# Fitting a minibinder to an MBL fold metallo-hydrolase

The binder covered a patch of helices and loops on an MBL fold metallo-hydrolase, where aromatic and aliphatic side chains lay among charged ones. All structures and binding effects described here were computed by a prediction model, not measured in a laboratory.

Target sequence: METGYQVYTLRVSSGKMINYCYILVDAKSQEAAIIDPAWELDKITTQLEALGVNLKFILLTHSHNDHVDLVHALIPKYQPSVYMSRIESEYYEYDCDSLIRFEDKDCIQLGETTITCLVTPGHTKGSSCFLLSDDIFTGDTVFIEGCGMCEGAGASPDDLFESVQKIKGIAEKHVRVYPGHSFGKEPGYSMTYLSTYNIYFQLDKEDFINFRMRKNQKVLYSFV

Starting 64-residue minibinder: SSPAQIERDEKEGERTLVAQIRAAVASDDIQAVIDQIEEIMKTANAITRDELSLLVYVLRADNQ

Predicted complex (target, then binder):
Amino acid sequence: METGYQVYTLRVSSGKMINYCYILVDAKSQEAAIIDPAWELDKITTQLEALGVNLKFILLTHSHNDHVDLVHALIPKYQPSVYMSRIESEYYEYDCDSLIRFEDKDCIQLGETTITCLVTPGHTKGSSCFLLSDDIFTGDTVFIEGCGMCEGAGASPDDLFESVQKIKGIAEKHVRVYPGHSFGKEPGYSMTYLSTYNIYFQLDKEDFINFRMRKNQKVLYSFV
Amino acid sequence: SSPAQIERDEKEGERTLVAQIRAAVASDDIQAVIDQIEEIMKTANAITRDELSLLVYVLRADNQ
């Protein structure tokens, strides 16, 4: 097994909200992490049982409600460690039992699988990505089709531009992208695809900021 | 396609995309921008057409 891990995609919903959360399993140890668990507890617990895995970690890309929704429900069931960037936790005052606050470039070890934490602000003050050898979980920093909105306290389109450049510089061309939402494309397209087709990957800073912050944006609920 | 052709198509697509993005940012008539993009797509190479179709998708949501 070339990578030594497997990624399982869970599409979950609540009303018009549609999120993607992911179960990462280290093949040898059968230890698992879940990324941004939300909405459908039964779907998540059924998948974990079917896989026969030990849920060791919850990995949180940021503190928005739809990305942390099931943290408090999962803690008493599985006693996982919960990871969020220090910047995100402190700025938005997010806390939970067993919270571990990471810094940029910290590594988390799941069995033989190394998870690299990348702090990629812009959508929120401490939004983060989790990078593996062949996959990256990007939350709401980048999507296959676009990038996160920069609204509210702590958001910054300037920061988001720099974070997109950071991801482009660190994630190799073959790496598959697993975002928190879809706007037409299934999760798992490569960095090569994003470099060619993602609008925000192709803009200089001024055009990026102007387009990200354009008026009359009503797309909040076009999730698929 | 060869690597050189892919690179040429990507650079042509990038220039076209940037022009349409700037037009959209500047425009009070987003439907006119969408109409122009769809006309360009009729003769665009496959890479450029795919990029522009994603832009049209985003702009249509604005026009809702």

Binder helices 1 and 3 brought Leu17, Ile21, Val25 and Leu55 against a hydrophobic surface around target Ile199 and Phe211. Binder Arg22, Asp28 and Asp62 formed salt bridges with target Asp207, Lys215 and Arg214, respectively. Each candidate was made from, and compared with, the current lead, initially this starting design.

## 1. p.Val18His + p.Glu51Phe + p.Leu59Trp

This candidate ranked far worse. Binder Glu51 had rested against target Tyr197 and hydrogen-bonded to Gln202, while binder Val18 and Leu59 had only grazed the target. A phenylalanine side chain could not supply that bond, and all three replacements added bulk. No reliable complex emerged, so these causes remained conjecture.

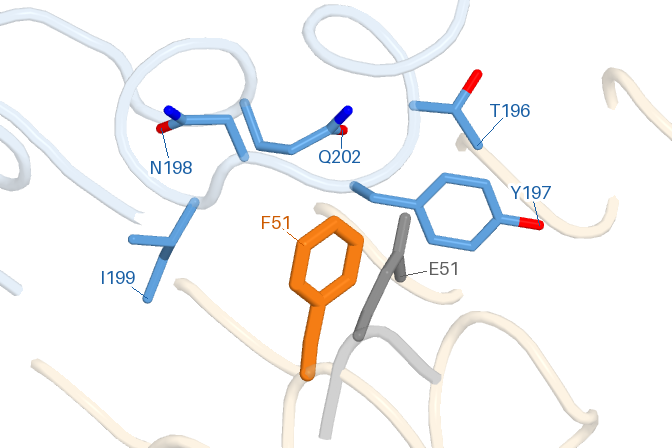
Binder p.Glu51Phe (old side chain gray, new orange) beside target Tyr197, Ile199 and Gln202 (blue). Throughout, dashed lines are the polar contacts of just the one model drawn; the text counts only contacts that most of the models share.

## 2. p.Ile47Val + p.Asp50Glu + p.Leu59Gln

These substitutions were predicted to be severely damaging, and left the binder's placement uncertain. Binder Asp50 had contacted target Tyr197, whereas Ile47 and Leu59 were marginal to the interface. Glutamine may have been too polar near target Phe211, but the old contacts did not explain so large a fall.

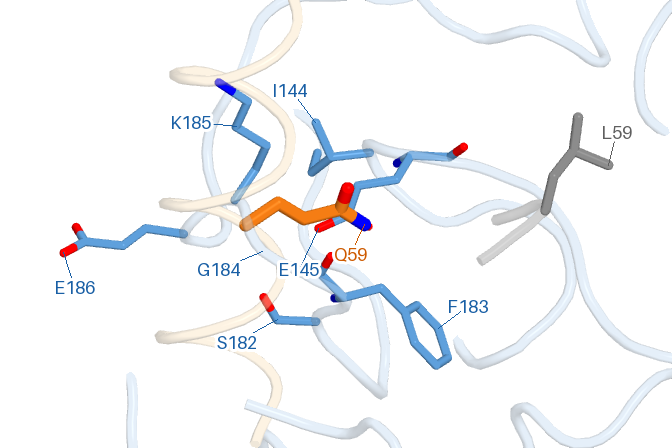
Binder p.Leu59Gln, overlaid on the earlier pose, with target Glu145, Phe183 and Lys185.

## 3. p.Glu10Asp + p.Arg22Glu + p.Val25Leu

This set was expected to hurt badly, and gave no trustworthy binding mode. Reversing the charge of binder Arg22 plausibly turned its attraction to target Asp207 into repulsion. Shortening Glu10, which had hydrogen-bonded to target Thr196, or enlarging Val25 against target Asn210 and Phe211 could also have mattered.

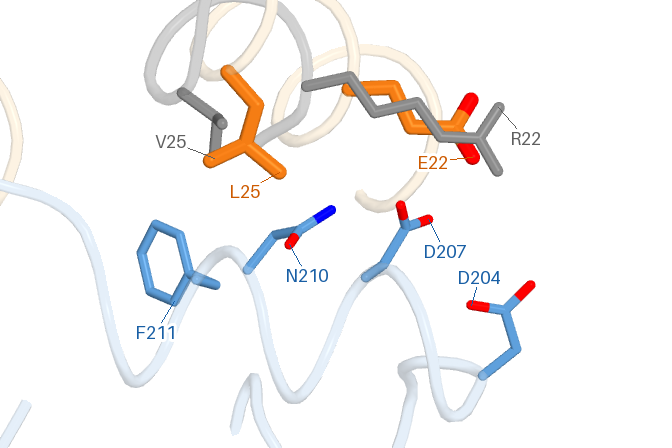
Binder p.Val25Leu + p.Arg22Glu with target Asp207, Asn210 and Phe211.

## 4. p.Ile21Trp + p.Tyr57Ser + p.Asp62Trp

The ranking was far worse, and the modelled arrangement doubtful. Binder Ile21 had nestled among target Ile199, Leu203 and Phe211, where tryptophan may not have fitted. The binder also gave up the Tyr57 ring against target Phe183 and the Asp62 charge paired with target Arg214.

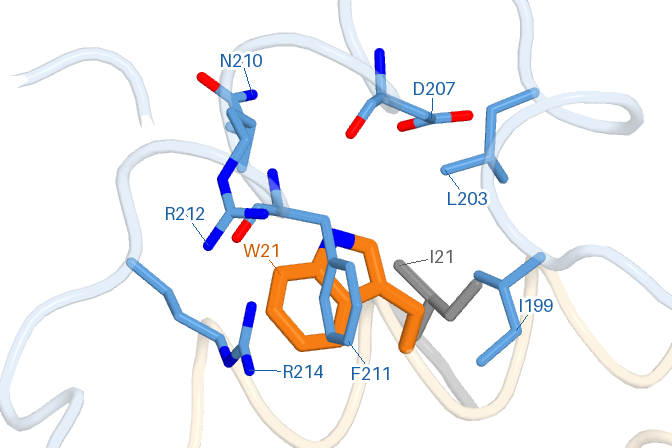
Binder p.Ile21Trp, overlaid on the earlier pose, with target Ile199, Leu203 and Phe211.

## 5. p.Leu17Phe + p.Asp28Ala + p.Asp62Asn

Heavy damage was predicted, with no dependable complex. Neutralizing both binder aspartates removed the partners of target Lys215 and Arg214; asparagine kept roughly the shape of aspartate but could not form a salt bridge. Replacing binder Leu17 with a rigid ring may also have crowded target Ile199 and Gln202.

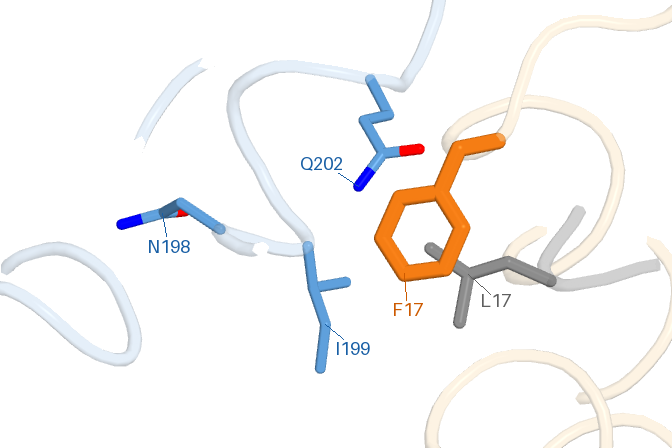
Binder p.Leu17Phe, superimposed on the earlier pose, with target Ile199 and Gln202.

## 6. p.Leu59Gln + p.Ala61Ile + p.Asp62Ser

This combination ranked far worse and could not be placed with confidence. Serine lacked the charge with which binder Asp62 had engaged target Arg214, and isoleucine added bulk where Ala61 had met target Val219. Binder Gln59 had now appeared in two poor candidates, though never alone.

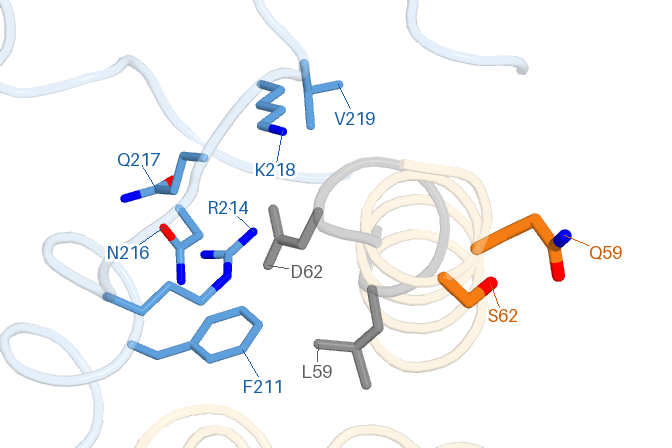
Binder p.Leu59Gln + p.Asp62Ser, overlaid on the earlier pose, with target Phe211 and Arg214.

## 7. p.Arg22Lys + p.Asp50Glu + p.Leu55Tyr

Together these were expected to hurt greatly, and the interface was left unresolved. The first two substitutions preserved charge beside target Asp207 and Tyr197. Binder Leu55 had sat against target Ile199 and Phe211, making the larger, hydroxyl-bearing tyrosine a reasonable but unproven suspect.

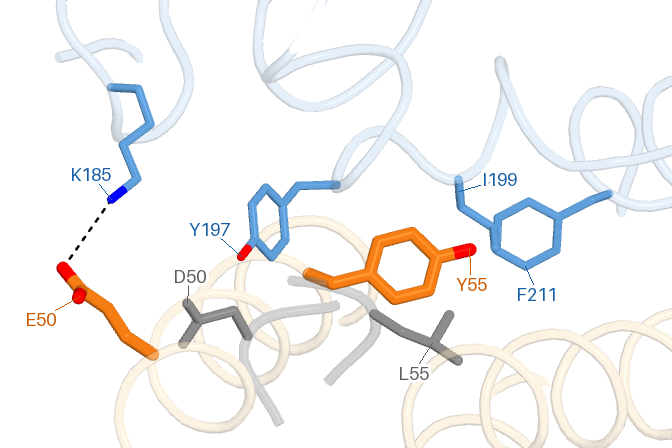
Binder p.Leu55Tyr + p.Asp50Glu with target Tyr197, Ile199 and Phe211.

## 8. p.Leu54Val + p.Leu55Tyr + p.Val58Tyr

The candidate ranked far worse, without a credible bound structure. Binder Leu55 and Val58 lay a helical turn apart near target Phe211, and two tyrosines may have overfilled that space. Valine also shortened the reach of binder position 54, which had touched target Tyr197.

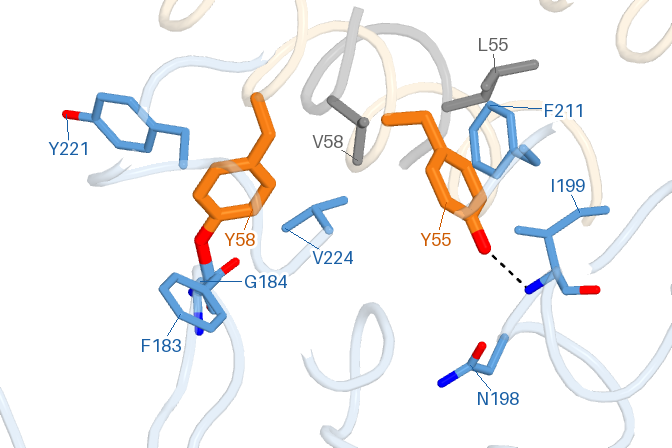
Binder p.Leu55Tyr + p.Val58Tyr with target Phe183, Ile199 and Phe211.

## 9. p.Glu10Lys + p.Tyr57Leu + p.Asp62Leu

These changes were predicted to be very damaging, so the starting design remained the current lead. The replaced binder residues had contacted target Thr196, Phe183 and Arg214, respectively. No convincing pose resulted, but every candidate so far that removed the acid at binder position 62 had fared badly, suggesting that its charge mattered.

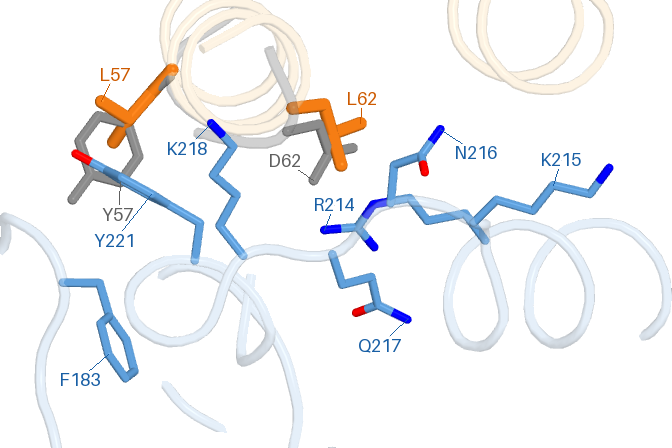
Binder p.Asp62Leu + p.Tyr57Leu with target Phe183, Arg214 and Tyr221.

## 10. p.Glu10Lys + p.Leu54Ile + p.Asp62Glu

This candidate ranked far better and became the current lead, carrying all three substitutions forward. Binder Glu62 kept the salt bridge to target Arg214, added one to Arg212, lay against Phe183 and Tyr221, and made a main-chain hydrogen bond with Lys218. Its extra methylene plausibly let the same charge reach further into this basic, aromatic site.

Binder position 54 exchanged target Tyr197 for Glu145, while binder Lys10 lost the Thr196 bond and had no steady partner. Elsewhere, binder Val58 settled against target Glu145 and Phe211, and the backbone of binder Arg60 hydrogen-bonded to target Lys218. Glu62 offered the clearest explanation, although its contribution was not isolated.

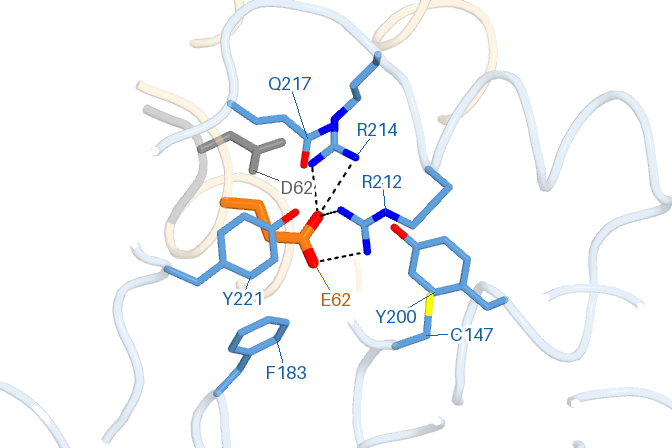
Binder p.Asp62Glu, with the old binder overlaid on the new pose, among target Phe183, Arg212, Arg214 and Tyr221.

## 11. p.Arg22Phe + p.Leu59Pro + p.Arg60Ala

This trio was expected to hurt severely, and yielded no reliable placement. Phenylalanine could not reproduce the salt bridge from binder Arg22 to target Asp207. Proline, lacking a backbone amide hydrogen, may have distorted helix 3 where Leu59 had met target Phe211 and the Arg60 backbone had bonded to target Lys218.

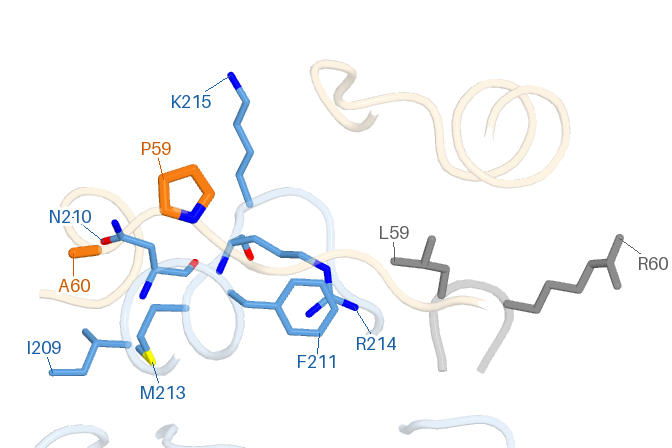
Binder p.Leu59Pro + p.Arg60Ala, superimposed on the earlier pose, with target Phe211 and Arg214.

## 12. p.Asp50Glu + p.Glu51Leu + p.Ile54Asn

The set was predicted to be advantageous, and all three substitutions entered the current lead. Binder Glu50 retained the contact with target Tyr197 while reaching Lys185 for a salt bridge and Tyr193 for a hydrogen bond. Binder Leu51 extended its position's contacts from target Tyr197 to Ile199 and Gln202. Binder Asn54 stayed against target Glu145 and added hydrogen bonds to Tyr193 and the Tyr197 backbone.

Binder Lys10, Ala24 and Ile47 also gained contacts, though Ile21 lost target Ile199. The shared gain probably reflected polar groups finding partners while leucine covered hydrophobic surface.

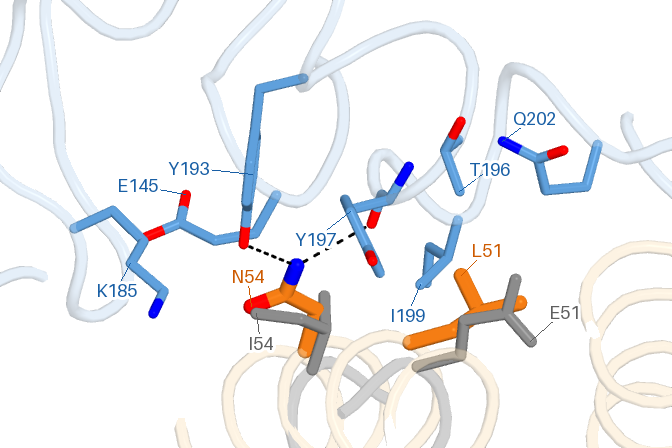
Binder p.Ile54Asn + p.Glu51Leu with target Glu145, Tyr193, Tyr197 and Ile199.

## 13. p.Ile21Glu + p.Leu55Trp + p.Val58Gln

The result ranked far worse, with the binding mode uncertain. All three original binder residues had touched target Phe211, with further contacts spread over Leu203, Ile199, Phe183 and Glu145. Introducing a charge, a bulky ring and a polar amide probably disrupted this largely hydrophobic centre.

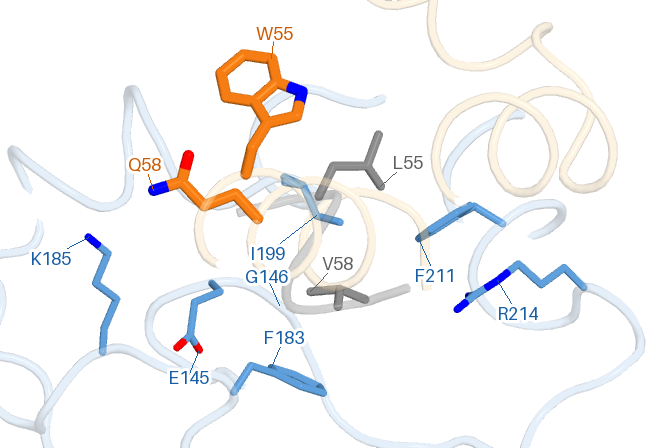
Binder p.Leu55Trp + p.Val58Gln, overlaid on the earlier pose, with target Phe183, Ile199 and Phe211.

## 14. p.Glu14Trp + p.Leu51Phe + p.Tyr57Asn

These substitutions were predicted to be highly damaging, and the binder shifted. Its position 14, previously peripheral, now met target Ile199, Gln202 and Leu203. Binder Phe51 left target Tyr197 and touched Ile199, Phe211 and Val224, while binder Asn57 lost tyrosine's contacts with target Phe183 and Gly184.

Binder Arg15 gained salt bridges to target Asp204 and Asp207, but binder Lys10 and Leu17 lost their partners. The new contacts apparently failed to compensate for the original fit.

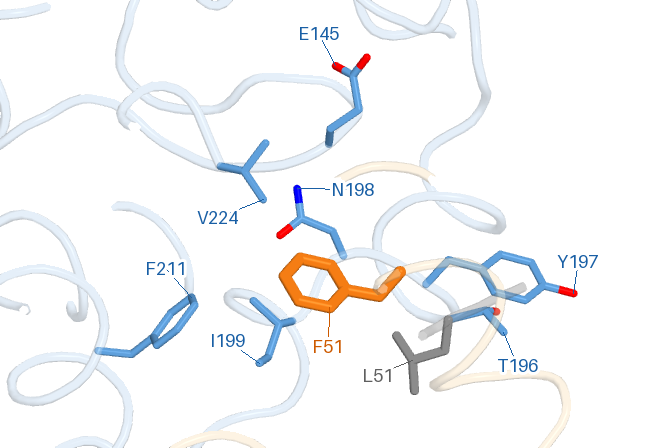
Binder p.Leu51Phe with target Tyr197, Ile199, Phe211 and Val224.

## 15. p.Glu14Val + p.Val25Ile + p.Asp28Glu

This combination was predicted to be tolerated, ranking about level with the current lead, and was not carried forward. Binder Val14 met target Gln202 more fully, and binder Ile25 stayed against target Asn210 and Phe211. Binder Glu28 lost the salt bridge to target Lys215 and merely brushed Asn216, while binder Ala24 lost target Phe211. Small gains and losses may have cancelled.

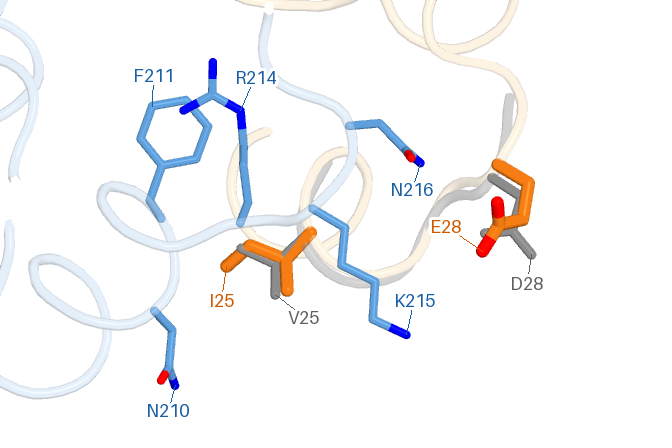
Binder p.Val25Ile + p.Asp28Glu with target Asn210, Phe211, Lys215 and Asn216.

## What the target wanted from a binder

Candidate 12 was the best overall, ranking far better than the start with a confidently predicted interface. It carried p.Glu10Lys + p.Asp50Glu + p.Glu51Leu + p.Leu54Asn + p.Asp62Glu.

Final sequence: SSPAQIERDKKEGERTLVAQIRAAVASDDIQAVIDQIEEIMKTANAITRELLSNLVYVLRAENQ

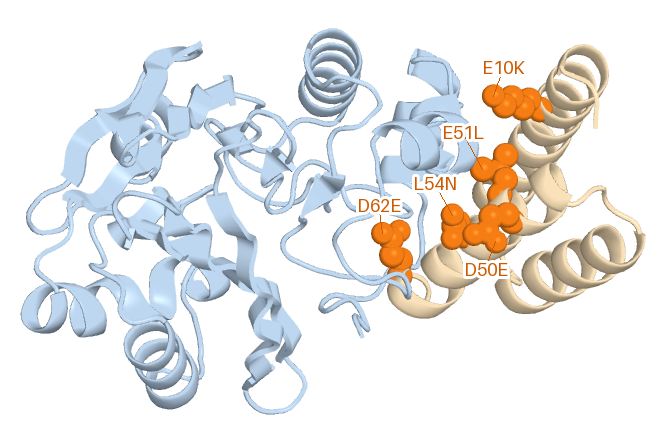
The whole final complex, with the target pale blue, the binder pale orange and side chains differing from the start as orange spheres.

Because substitutions came in groups, individual preferences remained inferences. The predictions favored moderately sized aliphatic side chains at binder positions 17, 21, 25, 51, 55, 58 and 59, covering the surface around target Ile199, Leu203 and Phe211, with binder Tyr57 against target Phe183.

Around that centre, they favored polar groups of suitable reach: binder Glu62 for target Arg212 and Arg214, Glu50 for target Lys185 and Tyr193, Asn54 for target Tyr193 and the Tyr197 backbone, and Arg22 for target Asp207. They disfavored combinations that put bulky rings or polar groups into the aliphatic centre, removed the acid at position 62 or the positive charge at 22, or introduced proline into helix 3.